The starting design is a 76-residue helical minibinder directed at a thioredoxin-dependent peroxiredoxin from Ignavibacteriales.

Target sequence: MKTKFLLLTLYLIISGFIMAQHKNTVANSAEEVCPIKIGSEIPDVIIHALEGNEISIRKVIDGRKSIIIFYRGGWCPYCNLHLSELQSIEDDLLKLGYKLIALSMDKPEKLFRSLEKNHLKYELYSDSKANASEEFGVAFKVGDEYVNKLKGFNMDIEAESGERHHILPVPSVFLVDEKGVIKFEYVNPDYKERISGKLLLEVAKQY

Starting binder sequence: QSDFDEVVREAREIFERHRDSLRRGERAAAEPELRRLKAKVAERFGPDFGPKQFFALAYFDMFGDDPEDFFDDFDD

The predicted pose of the binder on its target:
Amino acid sequence: MKTKFLLLTLYLIISGFIMAQHKNTVANSAEEVCPIKIGSEIPDVIIHALEGNEISIRKVIDGRKSIIIFYRGGWCPYCNLHLSELQSIEDDLLKLGYKLIALSMDKPEKLFRSLEKNHLKYELYSDSKANASEEFGVAFKVGDEYVNKLKGFNMDIEAESGERHHILPVPSVFLVDEKGVIKFEYVNPDYKERISGKLLLEVAKQY
Amino acid sequence: QSDFDEVVREAREIFERHRDSLRRGERAAAEPELRRLKAKVAERFGPDFGPKQFFALAYFDMFGDDPEDFFDDFDD
Repeated sequence: MKTKFLLLTLYLIISGFIMAQHKNTVANSAEEVCPIKIGSEIPDVIIHALEGNEISIRKVIDGRKSIIIFYRGGWCPYCNLHLSELQSIEDDLLKLGYKLIALSMDKPEKLFRSLEKNHLKYELYSDSKANASEEFGVAFKVGDEYVNKLKGFNMDIEAESGERHHILPVPSVFLVDEKGVIKFEYVNPDYKERISGKLLLEVAKQY
Repeated sequence: QSDFDEVVREAREIFERHRDSLRRGERAAAEPELRRLKAKVAERFGPDFGPKQFFALAYFDMFGDDPEDFFDDFDD
């Protein structure tokens, strides 16, 4: 009786640890994402630079306060407008000591188009492999019907990412301190809504 | 609130006001409002913001229908 109870207790503890590690999976919908929590240290994930080389997100941050933006891709008109709005506050964020970086499913060679089109000064990185999106808990699988509808708009997410996984990030913002700890997050499953530049700047002043 | 939220909301309001004609493929009644919004977005965000794709996505989000080539001339 004691031996079976101890084995069951150990099994439950191990299962609980395994379940906690599994929290960073691809969700079935934007509404079902489970982002990493405020107070967590950002995961050390591999993303791709504009030139295509691998780089650790922690190396990109390089011990600086940072604002990490997840957007769908340069093919998304809503994302382009939001990136442009955030450009208008970048100088103020730099004065507060922040580095601004943006991640999307776009493959590296597609990032140049977004930089040029939106006249961006802040850094764009490719998360086309979904490493960062999964570990930050903002990744979800897009249904085949929606993928086909996007193709009808000349928005081919397979071509833009160079992947067939049909994964997108929920558009989101993470504010990270010099120790790599998340202090603030905005994650809205409705991709038609974004944190305003004004609100983001006011939040950034607090940290 | 944000300039982004404002222009998306305005597109949806135009689409709602002209729902029946737009879904029949008729743009004439909405044309002045759509062109005014395009100009507003271009002034705030730059003329190469992707007007065709912006309105096509907003149309799809509103109606669930593929606009096809309905906004193709907005990138001119």

The binder's third helix lays Phe54 and Leu57 against target Pro77 and Tyr78, with Phe60 reaching target Phe153 and Asp61 hydrogen-bonding to target Tyr191. From the first helix, Phe4 sits among target Tyr78, Leu81 and the loop around Lys192, while the second helix also covers Leu81. All structures and binding outcomes described here are computed predictions, not measurements.

## Design 1: Asp48Asn and Phe49Glu

Both mutations lie in the binder loop before helix 3, where Asp48 grazes target Lys117 and Phe49 rests on target Leu81. The pair is predicted to be tolerated, with no clear gain, and is not kept. Glu49 forms a salt bridge with Lys117, perhaps offsetting the lost hydrophobic contact, while Asn48 finds no lasting partner.

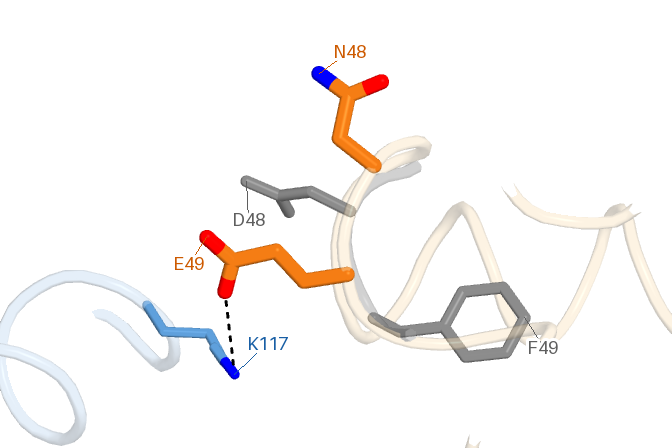
Phe49Glu and Asp48Asn near target Lys117, with the old binder overlaid on the new pose, old side chains gray, new ones orange and target residues blue. Dashes in these pictures mark polar contacts in a single prediction; some don't hold up in repeat predictions, and the text doesn't count them.

## Design 2: Gln53Met

Gln53, on binder helix 3, touches target Met155. The calculation disfavors methionine here, and the starting design stands. The variant has no reliable placement on the target, so contacts cannot explain the loss.

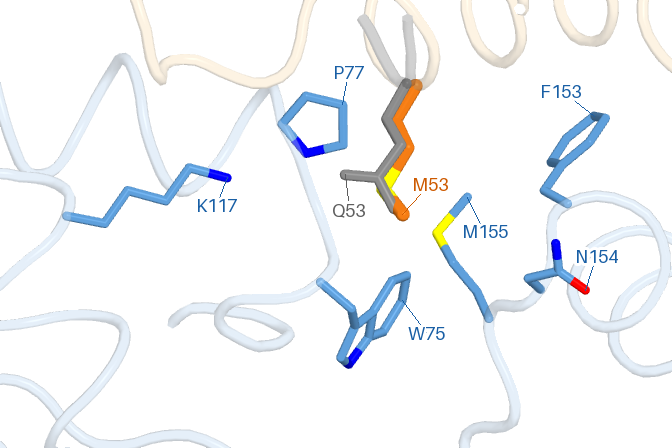
Gln53Met with target Trp75, Pro77, Lys117, Phe153, Asn154 and Met155.

## Design 3: Phe54Tyr

This mutation adds a hydroxyl to the helix 3 ring that lies against target Pro77, Tyr78 and Leu81. It is a predicted loss and is dropped. No dependable pose emerges, though a polar group may be costly to bury in this hydrophobic patch.

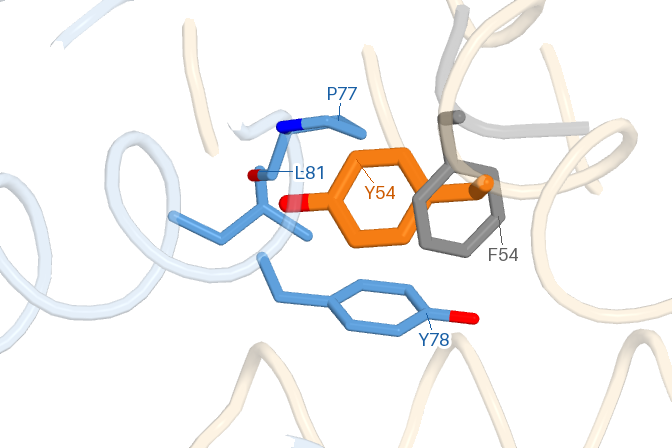
Phe54Tyr overlaid on the earlier pose, beside target Pro77, Tyr78 and Leu81.

## Design 4: Phe45Met and Phe60Tyr

On binder helix 2, Phe45 touches target Leu81; on helix 3, Phe60 meets target Tyr146, Lys149 and Phe153. The double mutant is superior by the score and becomes the best design so far. Met45 reaches target Pro77 as well as Leu81, Tyr60 retains Lys149 and Phe153, and binder Phe4 picks up target His82. Flexible methionine may let the helices settle more closely, but neither mutation can be credited alone.

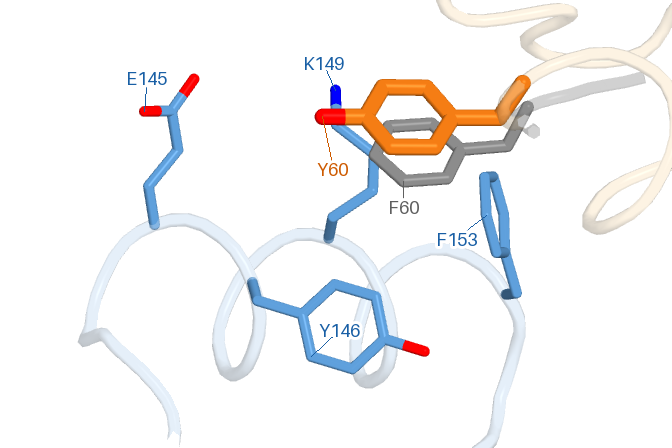
Phe60Tyr with target Glu145, Tyr146, Lys149 and Phe153.

## Design 5: Ala58Met

Ala58, on binder helix 3, only just reaches target Tyr78. Methionine brings a predicted gain and is carried forward. It lies against target Tyr78 and Lys192, probably filling space that alanine leaves empty. Elsewhere, binder Arg12 gains a salt bridge to target Asp190, and binder Gln53 a hydrogen bond to the backbone of target Phe153.

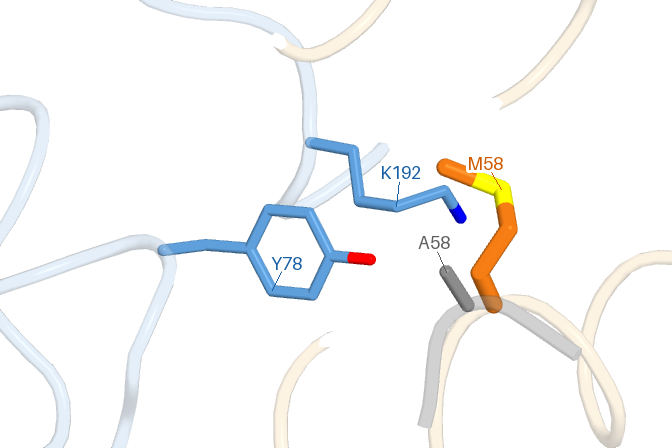
Ala58Met with target Tyr78 and Lys192.

## Design 6: Phe54Tyr

In the best design so far, binder Phe54 contacts target Pro77 and Tyr78, with a backbone hydrogen bond to the latter. Tyrosine in this setting is predicted to be severely damaging and is discarded. The ring keeps both neighbors, but binder Gln53 loses target Pro77 and its bond to Phe153. Accommodating the hydroxyl may shift the adjacent residue.

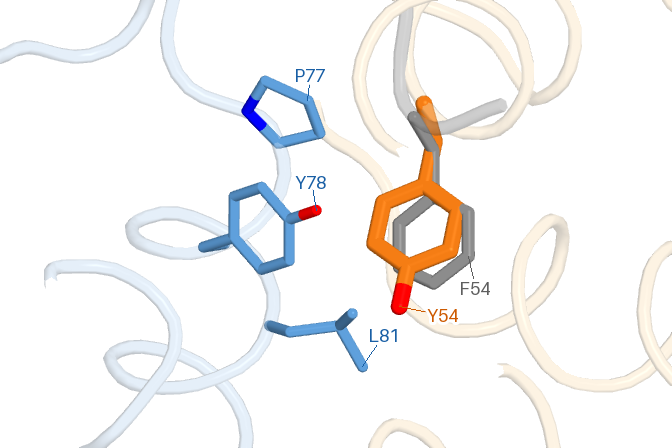
Phe54Tyr with target Pro77, Tyr78 and Leu81.

## Design 7: Gln53Leu

Binder Gln53 now touches target Pro77 and Met155 and hydrogen-bonds to the Phe153 backbone. Leucine is far inferior by the score, so glutamine stays. The binder adopts a different pose, with Leu53 against target Tyr146 and Tyr191. Together with the methionine result, this suggests that the polar amide helps position the helix.

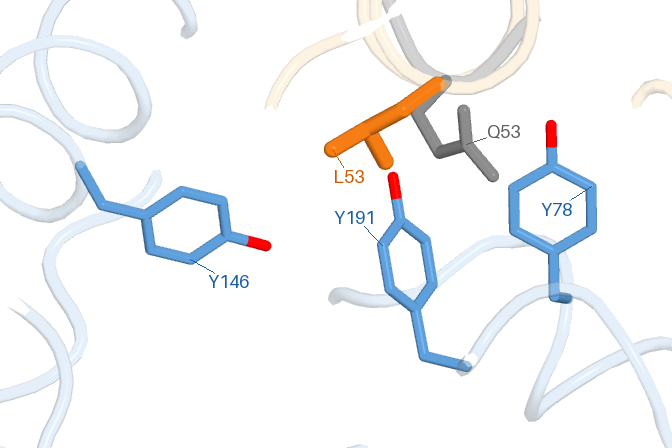
Gln53Leu with target Tyr78, Tyr146 and Tyr191, the old binder overlaid on the new pose.

## Design 8: Phe54Ile and Leu57Phe

Binder Phe54 and Leu57 share target Pro77 and Tyr78, and Leu57 also meets target Phe153 and Met155. The combination is strongly disfavored by the calculation and set aside. It yields no trustworthy pose. Moving the aromatic bulk one helical turn may spoil the fit, although either mutation could be responsible.

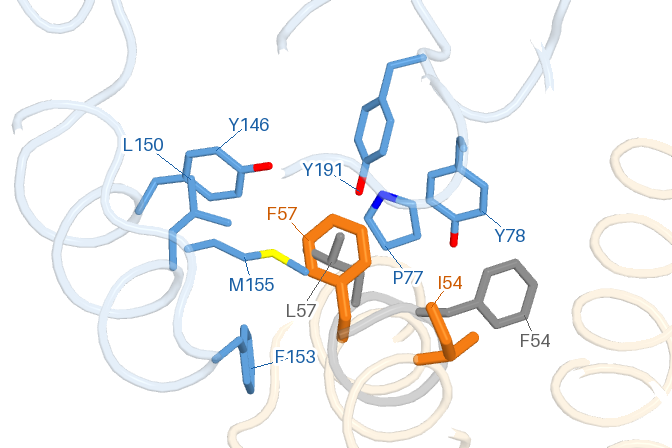
Phe54Ile and Leu57Phe amid target residues including Pro77, Tyr78, Phe153 and Met155.

## Design 9: Tyr60Trp

Binder Tyr60 lies along target Tyr146, Lys149 and Phe153. Tryptophan is about equal by the score, and tyrosine is retained. The larger ring meets the same residues, suggesting that the site has room for extra bulk but little use for it.

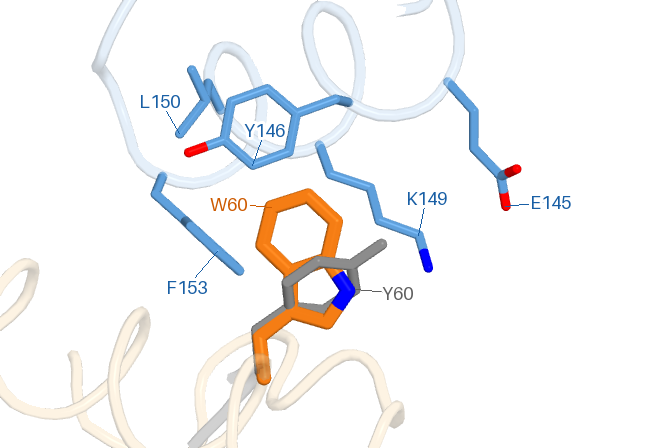
Tyr60Trp with target Glu145, Tyr146, Lys149, Leu150 and Phe153.

## Design 10: Asp61Thr

Asp61, on binder helix 3, hydrogen-bonds to target Tyr191 and forms a salt bridge with target Lys192. Threonine causes a large predicted loss and is not adopted. The variant's placement is uncertain, but a neutral side chain cannot make that salt bridge, which is a plausible cause.

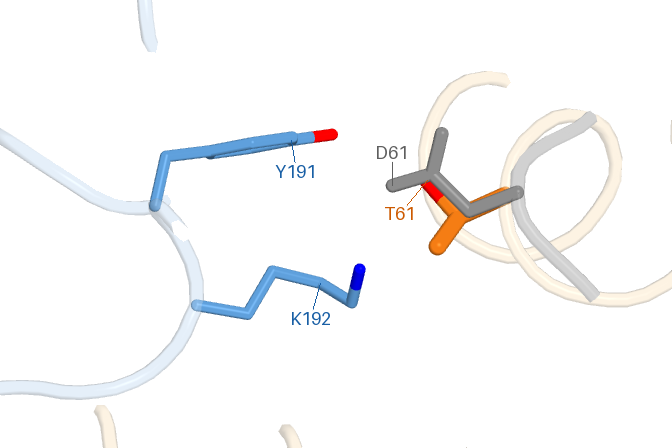
Asp61Thr overlaid on the earlier pose, beside target Tyr191 and Lys192.

## Design 11: Ala56Met and Met58Ile

On binder helix 3, Ala56 touches target Phe153, while Met58 spans target Tyr78 and Lys192. The calculation heavily disfavors the pair, and neither is kept. Met56 still meets Phe153, but Ile58 loses Lys192, and binder Arg12 loses its salt bridges to target Asp190 and Glu193. Branched isoleucine may lack the necessary reach, though its effect cannot be separated from that of Met56.

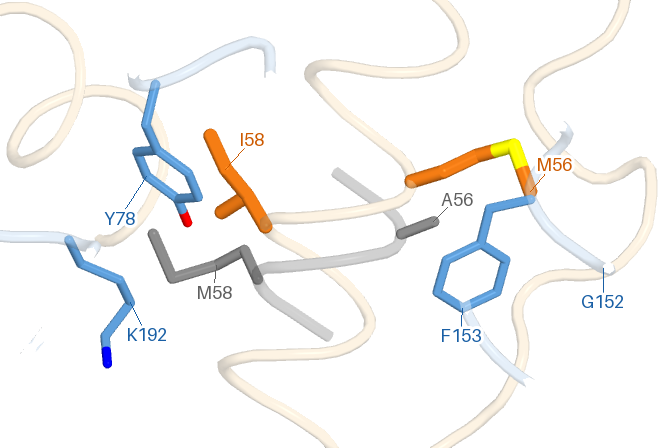
Ala56Met and Met58Ile with target Tyr78, Gly152, Phe153 and Lys192.

## Design 12: Asp61Glu

This mutation lengthens the acidic side chain that engages target Tyr191 and Lys192. The result is inferior by the score, leaving aspartate in place. Glu61 preserves the hydrogen bond to Tyr191 but not the salt bridge to Lys192. The position of the charge therefore seems to matter, as well as its presence.

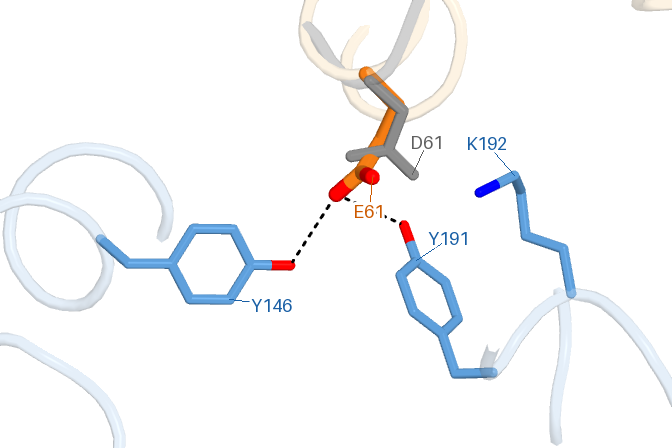
Asp61Glu with target Tyr146, Tyr191 and Lys192.

## Design 13: Arg44Ser and Phe49Leu

Arg44, on binder helix 2, leans on target Leu81, and loop residue Phe49 now sits against target Trp75 and Arg113. These mutations are predicted to be damaging together and are dropped. Ser44 still touches Leu81, whereas Leu49 only brushes target Asn80 and Lys117. Looser loop packing may contribute, but so may the removal of arginine.

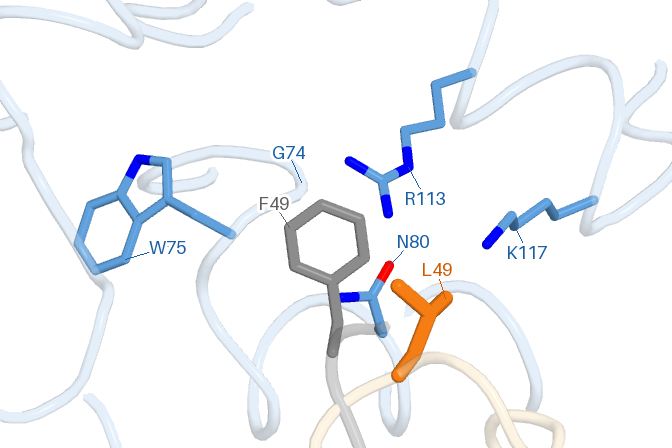
Phe49Leu with target Gly74, Trp75, Asn80, Arg113 and Lys117.

## Design 14: Phe4Tyr

Phe4, on binder helix 1, nestles between target Tyr78, Leu81, His82 and the loop from Lys192 to Arg194, with a backbone hydrogen bond to target Glu85. Tyrosine is predicted to be advantageous, making this the best design so far. It keeps most of those contacts and adds a hydrogen bond to the Lys192 backbone. The hydroxyl probably helps because a polar partner lies within reach.

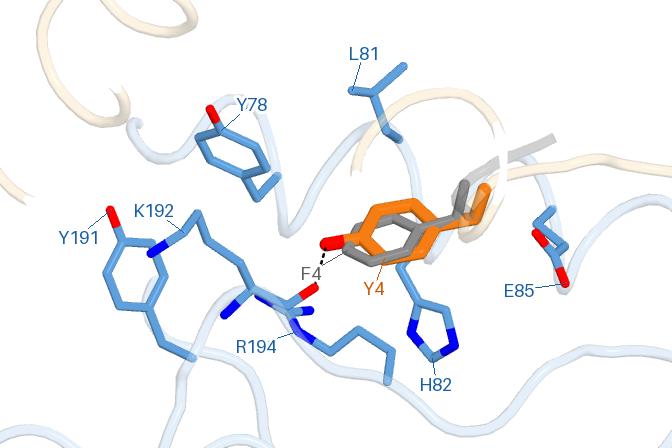
Phe4Tyr with target Tyr78, Leu81, His82, Glu85, Tyr191, Lys192 and Arg194.

## Design 15: Phe49Tyr

In the current pose, binder Phe49 makes only glancing contact with target Pro77. Tyrosine gives a predicted loss and is not retained. Tyr49 rests on target Trp75 and hydrogen-bonds to target Glu160, while Leu81 on the target trades some binder partners for others. These contacts do not clearly explain the outcome.

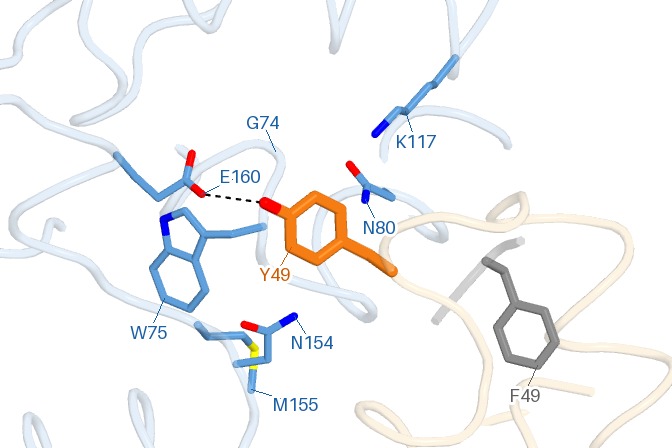
Phe49Tyr with target residues including Trp75, Met155 and Glu160, the old binder overlaid on the new pose.

## The final design and the target's preferences

Design 14 is the best overall, combining Phe4Tyr, Phe45Met, Ala58Met and Phe60Tyr. It is far superior to the start by the score, and its interface is predicted with confidence.

Final binder sequence: QSDYDEVVREAREIFERHRDSLRRGERAAAEPELRRLKAKVAERMGPDFGPKQFFALMYYDMFGDDPEDFFDDFDD

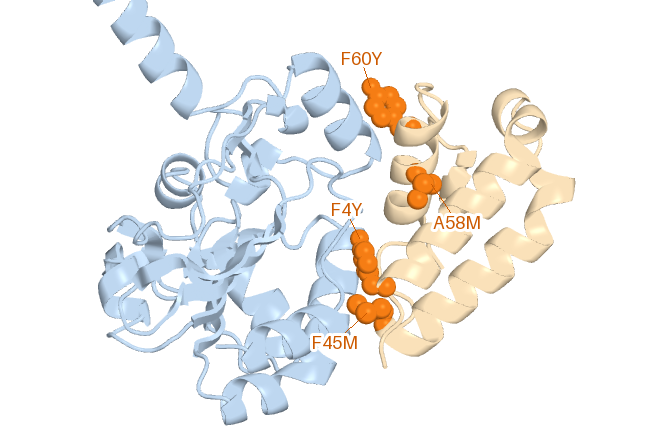
The final complex, with the target pale blue, the binder pale orange and side chains that differ from the start as orange spheres.

The predictions favor a closely fitted hydrophobic surface over target Pro77, Tyr78 and Leu81, built around binder Phe54 and Leu57, with a long, unbranched Met58 extending to target Lys192. Binder position 4 suits a tyrosine that both packs and bonds to the target backbone. At position 60, tyrosine and tryptophan serve about equally against target Lys149 and Phe153. Met45 is supported only in combination with Tyr60.

Around this core, the predictions favor precisely placed polar groups: binder Gln53 at the backbone of target Phe153, and the short acid Asp61 at target Tyr191 and Lys192. They argue against hydrophobic replacements at binder position 53, a longer or neutral residue at 61, and tyrosine at 49 or 54. The paired mutations Phe54Ile with Leu57Phe, Ala56Met with Met58Ile, and Arg44Ser with Phe49Leu are also disfavored.